Scientist: The target is a phage protein from Lactobacillaceae: MKNNSGADKMFNYSTYQTLPDALTFEQALALYNQIHIPEAENDADFNELWQDVVRSAVTYVADRNQWQLMTTTEKAAFDHRRTLDHNSYMATVVALGRYCNRQWQVDWLPLLGTPEQNRKRFGDFAGYLVLFGNLAAR

The starting antibody Fv is: VH: EVQLEESGGGLVTPGGSLRLSCAASGYDMDSFFSSWVRQTPEKRLEWVAFIFHDGIATSYPDTVKGRFTISRDDAKNTLYLQMSSLQSEDTAMYYCTRDTLYSARYWGRGTTLTVSS VL: QAVVTQESALTTSPGETVTLTCRSSTGAVTEGHNANWVQEKPDHLFTGLIGATNRRFAGVPVRFSGSLIGGKAALTITGAQTEDEAIYFCALRYDNLRVFGGGTKLTVL

This is the structural model for those sequences.
């Protein structure tokens, strides 16, 4: 039985059970499939939100790849843009997740976690989205 | 059907304050971004405020930063623009938009603000 | 601050192809500027047509297309219709800011 006085937050087990930093390929593929349910296929609002996810993922991945090739001085000058694009990408994913959950009661967002605590998992998913897009495009 | 309806415009003297409202229907605002855009008497469009889907993160151009505040009430599905220190240059038709990060497809019909002595 | 420039007015005829352009004071327009095109019809009726340079929104007629041409964003109307008579605004994104052009009045005679 939990004590709601705040002194014992052992029920806050979700905070204790943090997600791994990295997202695996198998997890990314499972997530992709949970996003692309049949109901979403011809939904105009889903398509708008999904295109924002894709565009922001491509932008962030390009920034990340460019950043990794920079000197320390160049990284310092570039970090504002990279962080801005990372945050923008994560915001598009959360917006899509809220939409899917309201529209179809499909709650896939917990597989990524939160932008505040799981920036790397969100970033890994962006990398996989670019990979999936290259394989599926055309 | 997505619909946006602005209200609260009117005549205000310089230095005054006013709050605009935008009632949304046909979608839930907490899944989208939102903006206020104004059209001046010279027919120029100016973006003046942006709010993220979370209802917390916001962005403003320097021309209105510190004077205008965008906010949202998800229970009422309503967007607000609180304006203060109004000047004649703020005279415009004000529109709310349903945005994604990269687009503003749906626009309201606008509400007029006139700032005049 | 960046300035976005459009033709002030263009005239075309039904069935003709017309191209509107959108130029940035900062240099060539790229995919990163996320060009948007918005149509204003009488009594302040605004409708988004195109985002992300060339992404036509659902329900927008296929005669409208967006592109990058010669360092500018472009809106092309292939086979203009009389109902296309309107004012067309472009908007370009600069980081967290969005800047509109002055609008092009399209007349279809």
């Amino acid at each position: 039985m939990k004590n709601n006085s705040g002194a014992d937050k052992m029920f806050n087990y979700s905070t204790y059970q943090t997600l791994p930093d990295a997202l695996t390929f198998e997890q990314a593929l499972a997530l992709y499939n949970q996003i692309h349910i049949p109901e979403a296929e011809n939904d105009a609002d889903f398509n708008e939100l999904w295109q924002d996810v894709v565009r922001s993922a491509v932008t962030y991945v390009a920034d990340r790849n460019q950043w990794q090739l920079m000197t320390t001085t160049e990284k310092a000058a570039f970090d504002h843009r990279r962080t801005l694009d990372h945050n923008s990408y994560m915001a598009t994913v959360v917006a899509l997740g809220r939409y899917c959950n309201r529209q179809w009661q499909v709650d896939w967002l917990p597989l990524l976690g939160t932008p505040e605590q799981n920036r790397k998992r969100f970033g890994d998913f962006a990398g996989y989205l670019v990979l999936f897009g290259n394989l599926a495009a055309r | 059907e997505v619909q946006l309806e602005e209200s609260g415009g009117g005549l205000v003297t310089p230095g005054g304050s006013l709050r605009l409202s935008c009632a949304a229907s046909g979608y839930d605002m907490d899944s989208f971004f939102s903006s206020w855009v104004r059209q001046t008497p010279e027919k120029r469009l100016e973006w003046v405020a942006f709010i993220f889907h979370d209802g917390i993160a916001t962005s403003y151009p320097d021309t209105v930063k510190g004077r205008f505040t965008i906010s949202r009430d998800d229970a009422k599905n309503t967007l607000y623009l609180q304006m203060s220190s109004l000047q004649s240059e703020d005279t415009a038709m004000y529109y709310c938009t349903r945005d994604t990060l990269y687009s503003a497809r749906y626009w309201g019909r606008g509400t007029t603000l006139t700032v005049s002595s | 601050q960046a300035v976005v420039t459009q033709e002030s007015a263009l005239t075309t005829s039904p069935g003709e192809t017309v191209t509107l352009t959108c130029r940035s004071s900062t240099g060539a327009v790229t995919e990163g500027h996320n060009a948007n095109w918005v149509q204003e019809k009488p009594d302040h009726l605004f409708t988004g047509l195109i985002g992300a340079t060339n992404r036509r929104f659902a329900g927008v007629p296929v005669r409208f297309s967006g592109s990058l041409i010669g360092g500018k964003a472009a809106l092309t109307i292939t086979g203009a219709q009389t109902e296309d008579e309107a004012i067309y605004f472009c908007a370009l994104r600069y980081d967290n800011l969005r800047v509109f052009g002055g609008g092009t009045k399209l007349t279809v005679l």

Every structure and binding verdict here comes from computation rather than experiment.

The first step is HC Y102L + LC N34E + LC N96G, numbering each chain sequentially. HC Y102 rests against target D52, R55 and S56, LC N34 against target R55, and LC N96 against target L84. Does this variant bind less well?

Colleague: Yes, far less well, by prediction. No reliable pose emerges. Losing the broad tyrosine ring may matter, but the three replacements can't be separated.

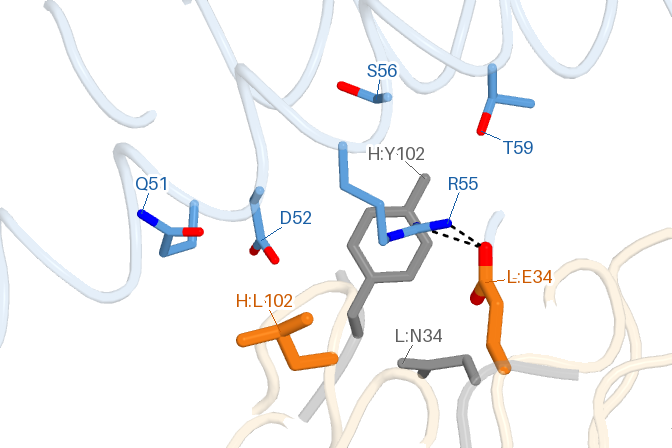
HC Y102L + LC N34E near target D52, R55 and S56, with old side chains gray, new ones orange and target residues blue. Dashes in these pictures mark polar contacts in a single prediction; only those that persist from model to model count as bonds in the text.

Scientist: Evaluate HC D54N + HC L101Q. HC D54 grazes target R98; HC L101 packs against target S88 and T92, its backbone hydrogen-bonding to target D52.

Colleague: It probably underperforms by a wide margin. The asparagine still grazes target R98. The glutamine hydrogen-bonds to target S88 but loses T92 and D52, suggesting that this spot prefers nonpolar packing.

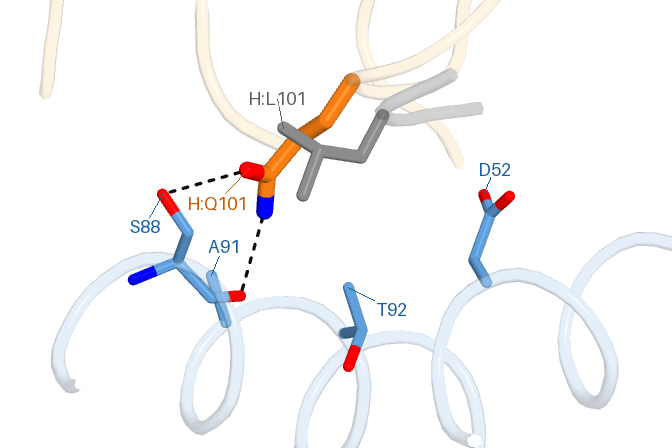
HC L101Q beside target D52, S88 and T92.

Scientist: Should HC F33Y + HC L101P + LC R55Q leave binding intact? HC F33 touches target A91, HC L101 holds target D52, S88 and T92, and LC R55 meets target Q51 and salt-bridges D52.

Colleague: Expect a large change for the worse, with no dependable pose. Proline lacks a backbone NH and could distort the loop, though it isn't tested alone.

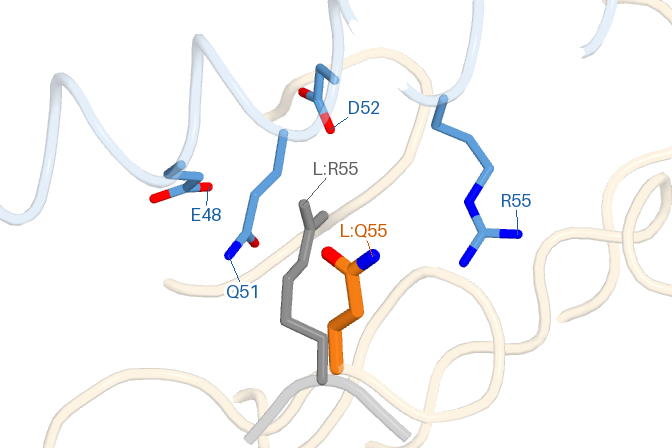
LC R55Q near target Q51 and D52.

Scientist: Would I regret ordering HC D30M + HC S31G? HC D30 salt-bridges target R102 and bonds through its backbone to target R98; HC S31 touches target Y99.

Colleague: Not really; predicted binding is about unchanged, so the working design stays. Methionine lies against target R102, while glycine skims target A95 and R98. New hydrogen bonds elsewhere may offset the losses.

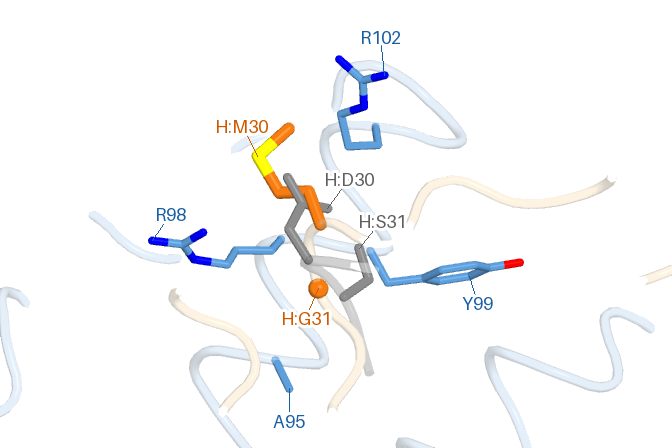
HC D30M + HC S31G near target R98, Y99 and R102.

Scientist: Is HC D30L + HC F33L a gain or a loss? The old residues engage target R98 and R102, and target A91, respectively.

Colleague: Seemingly a loss. Neither leucine keeps a steady contact, and HC T100 loses its bond to target D52. Unlike methionine, leucine may lack the reach to replace the salt bridge with packing.

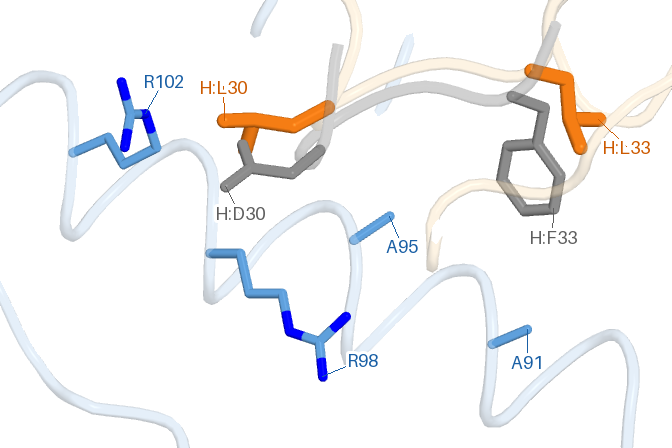
HC D30L + HC F33L near target A91, R98 and R102.

Scientist: Does HC F32L + HC R105Y destabilize the association? HC F32 sits against target D45, L49 and Y99; HC R105 pairs with target E48.

Colleague: Yes, it is predicted to be much less stable, without a credible pose. Removing an aromatic ring and a complementary charge together may cost too much.

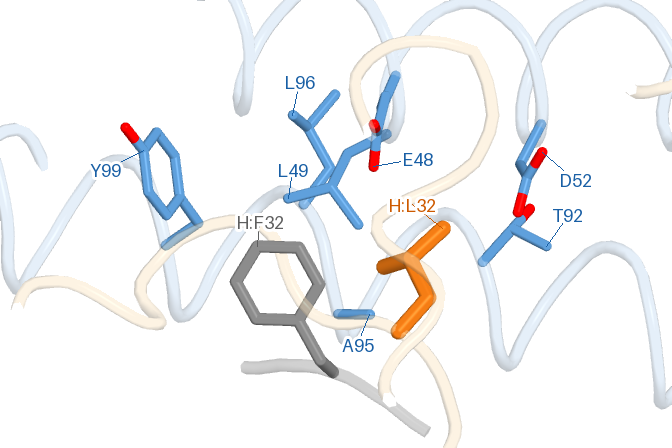
HC F32L, laid onto the earlier design's pose, near target L49 and Y99.

Scientist: Does HC F52W + LC R55S bind less well? HC F52 touches only target A91; LC R55 contacts target Q51 and salt-bridges D52.

Colleague: No, it is predicted to bind better and becomes the working design. Tryptophan spreads across target N87, S88 and A91, and serine hydrogen-bonds to target R55. The larger ring plausibly covers more helix, while serine may relieve repulsion between arginines. Either could be responsible.

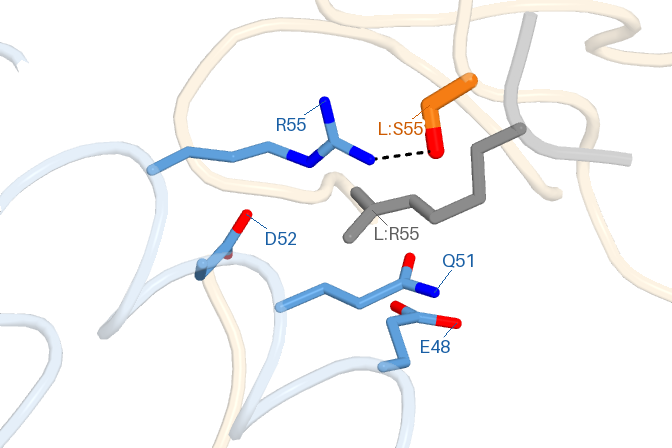
LC R55S near target Q51, D52 and R55.

Scientist: How does HC S31I + HC H53N + LC N96Y compare? HC S31 now contacts target Y99 and R102, HC H53 packs against target A91, V94 and A95, and LC N96 brushes target L84.

Colleague: It probably outperforms the working design, and all three carry forward. Isoleucine nestles among target A95, R98, Y99 and R102. Asparagine bonds to target A91's backbone and, through its own backbone, to target R98. Tyrosine settles on target L84, as does HC W52. Added nonpolar coverage and a well-placed polar group likely contribute.

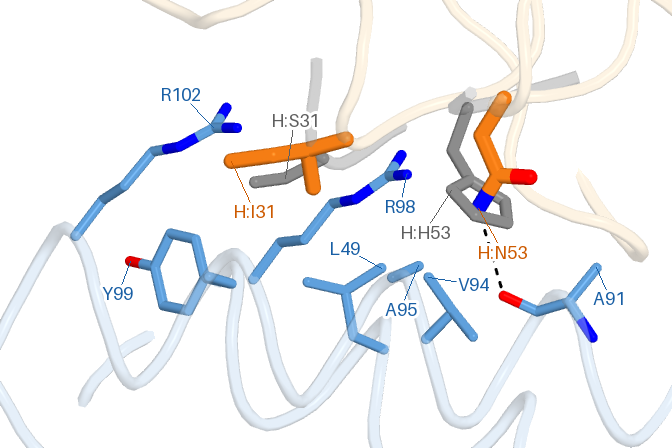
HC S31I + HC H53N near target A91, A95, R98, Y99 and R102.

Scientist: Should HC F33Y + LC D95S change binding? HC F33 rests on target A91; LC D95 just reaches target H80 and L84.

Colleague: Yes, for the worse, as modelled. Tyrosine makes only glancing contacts, serine makes no steady ones, and HC W52 loses target L84 and N87. The added hydroxyl may disturb nearby packing.

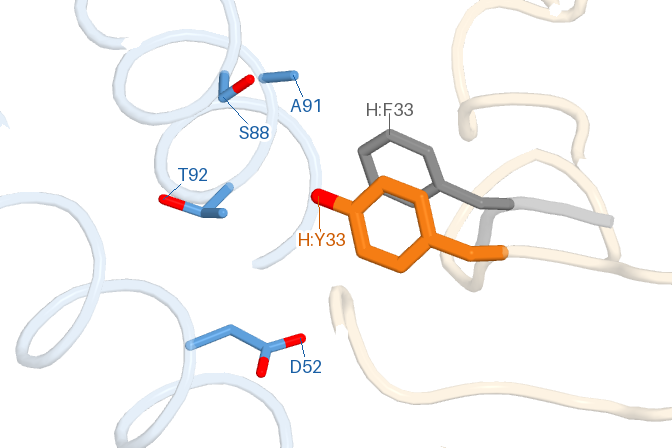
HC F33Y near target D52, S88, A91 and T92.

Scientist: Would I regret HC N53I + HC S103R? HC N53 bonds to target R98 and A91's backbone, and HC S103 to target E48.

Colleague: Probably; predicted binding worsens. Isoleucine packs against target A91, V94 and A95 but loses the A91 bond. Arginine gains target Q51 and a salt bridge to D52. These gains may not repay the lost bond and reduced packing by HC I31 and HC W52.

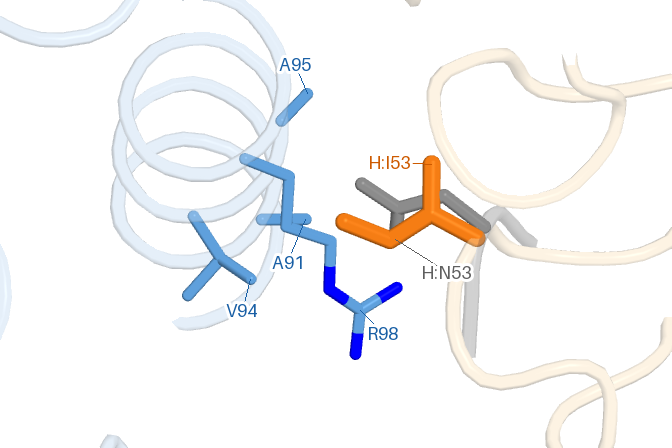
HC N53I near target A91, V94, A95 and R98.

Scientist: Gain or loss for HC R98P + HC R105G + LC S55Y? HC R98 salt-bridges target D45 and E48; HC R105 only skims target E48, and LC S55 target R55.

Colleague: Seemingly a heavy loss, with no trustworthy pose. Two positive charges facing an acidic patch disappear, and proline and glycine could reshape the loop's base.

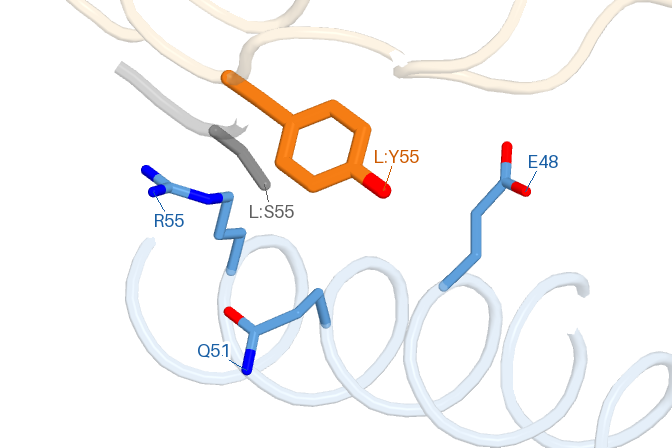
LC S55Y near target E48, Q51 and R55.

Scientist: Does HC T100R + HC Y102I weaken the association? HC T100 touches target E48 and bonds to D52; HC Y102 covers target D52, R55 and S56.

Colleague: Yes, computed stability falls. Arginine salt-bridges target E48 and D52, but HC R98 loses target E48 and isoleucine has no steady contact. The arginines may simply compete while the tyrosine's contribution goes unreplaced.

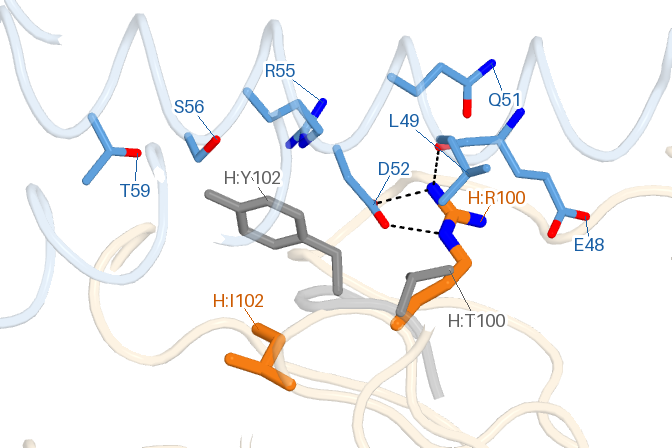
HC T100R + HC Y102I near target E48, D52, R55 and S56.

Scientist: Does HC D28E + HC R98S + LC A58T bind less well? HC D28 salt-bridges target R102, HC R98 pairs with target D45 and E48, and LC A58 grazes target A44.

Colleague: Yes, less well in the prediction. Glutamate touches target R102 without a salt bridge, and serine loses both acids. Threonine's new bond to target E48 apparently doesn't compensate.

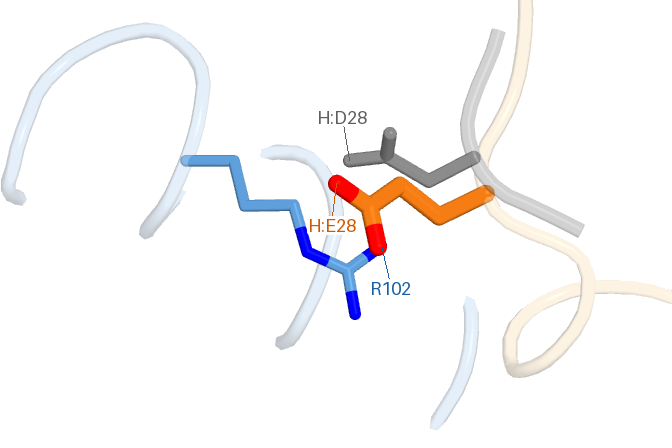
HC D28E beside target R102.

Scientist: Evaluate HC D28T + HC R98F + HC T100I. The first two hold those same salt bridges, and HC T100 bonds to target D52.

Colleague: It probably falls far short; no convincing pose forms. Greasy side chains are likely poor partners for these exposed carboxylates, and the charge facing target R102 is gone too.

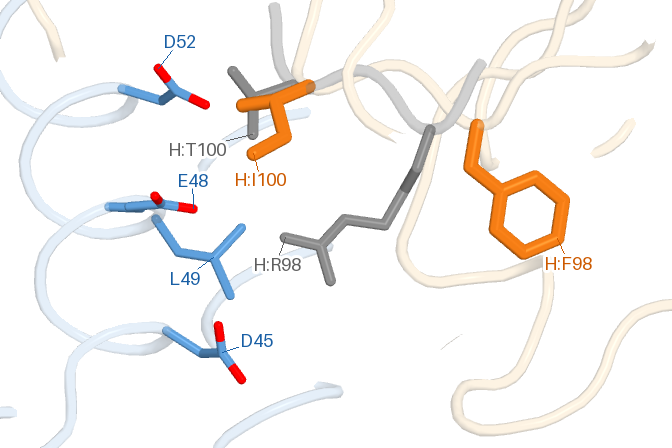
HC R98F + HC T100I near target D45, E48 and D52.

Scientist: Will HC F33Y + HC N53Q + LC Y96W leave binding intact? The old residues contact target A91, target A91 and R98, and target L84, respectively.

Colleague: No, expect a change for the worse. Glutamine keeps the target A91 bond but loses R98, and tryptophan still meets target L84. Tyrosine makes little contact, and HC W52 again loses target L84 and N87. Three larger side chains may overcrowd the area.

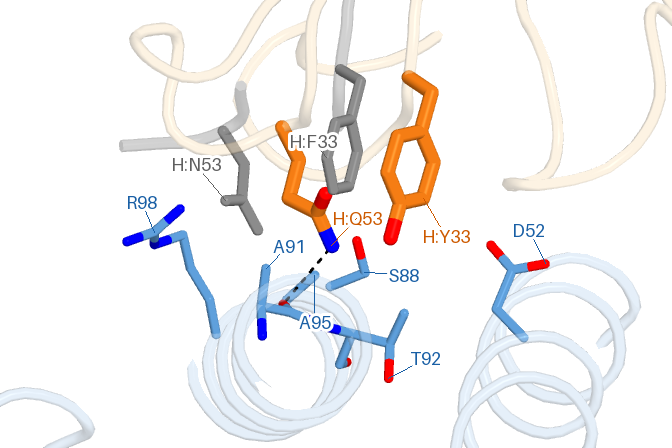
HC F33Y + HC N53Q near target S88, A91, A95 and R98.

Scientist: Would I regret HC Y102N + LC A58R? HC Y102 covers target D52, R55 and S56, bonding to S56's backbone; LC A58 brushes target A44.

Colleague: Not really; predicted binding is about level, and the working design stays. Asparagine hydrogen-bonds to target D52 and R55, while arginine leans on target A44. Polar bonds may substitute for the ring, something leucine and isoleucine side chains can't offer.

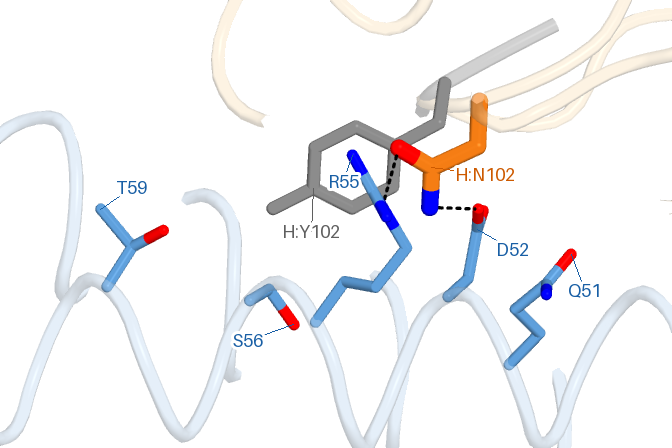
HC Y102N near target D52, R55 and S56.

Scientist: Is HC F32Y + HC A104I a gain or a loss? HC F32 rests on target L49; HC A104 has no steady target contact.

Colleague: Seemingly a gain, so both are kept. Tyrosine still rests on target L49, and isoleucine stays off the target. HC R105 regains its salt bridge to target E48, but that also happens in losing variants, so the contacts don't explain the improvement.

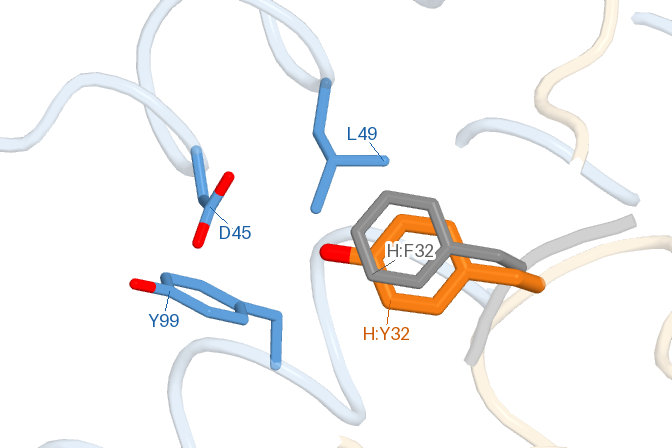
HC F32Y near target D45, L49 and Y99.

Scientist: Which design is best overall?

Colleague: This one, predicted to bind far better than the start, with a confidently modelled interface. It carries HC S31I + HC F32Y + HC F52W + HC H53N + HC A104I + LC R55S + LC N96Y: VH: EVQLEESGGGLVTPGGSLRLSCAASGYDMDIYFSSWVRQTPEKRLEWVAFIWNDGIATSYPDTVKGRFTISRDDAKNTLYLQMSSLQSEDTAMYYCTRDTLYSIRYWGRGTTLTVSS VL: QAVVTQESALTTSPGETVTLTCRSSTGAVTEGHNANWVQEKPDHLFTGLIGATNSRFAGVPVRFSGSLIGGKAALTITGAQTEDEAIYFCALRYDYLRVFGGGTKLTVL

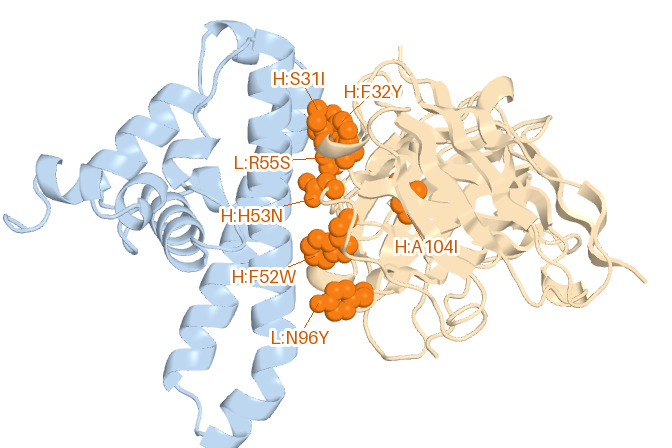
The whole final complex, with the target pale blue, the binder pale orange and side chains that differ from the start as orange spheres.

Scientist: What does this target want from a binder?

Colleague: The predictions favor nonpolar coverage of the helix running from target L84 to R102: aromatics at HC 33, HC 52 and LC 96, isoleucine at HC 31 and leucine at HC 101. HC N53 adds hydrogen bonds there, and aspartates at HC 28 and HC 30 pair with target R102, although the latter appears replaceable.

On the acidic side, they favor small hydrogen-bonding residues at HC 100 and HC 103 facing target D52 and E48, arginine at HC 105, and an aromatic at HC 32 against target L49. HC 102 suits tyrosine, or perhaps asparagine.

They disfavor proline or extra arginines in the third HC loop, tyrosine at HC 33 and aliphatic side chains at HC 102. Every variant replacing HC R98 also fares worse, although it isn't among the final contacts. Since all replacements come in combinations, each single-position preference remains an inference.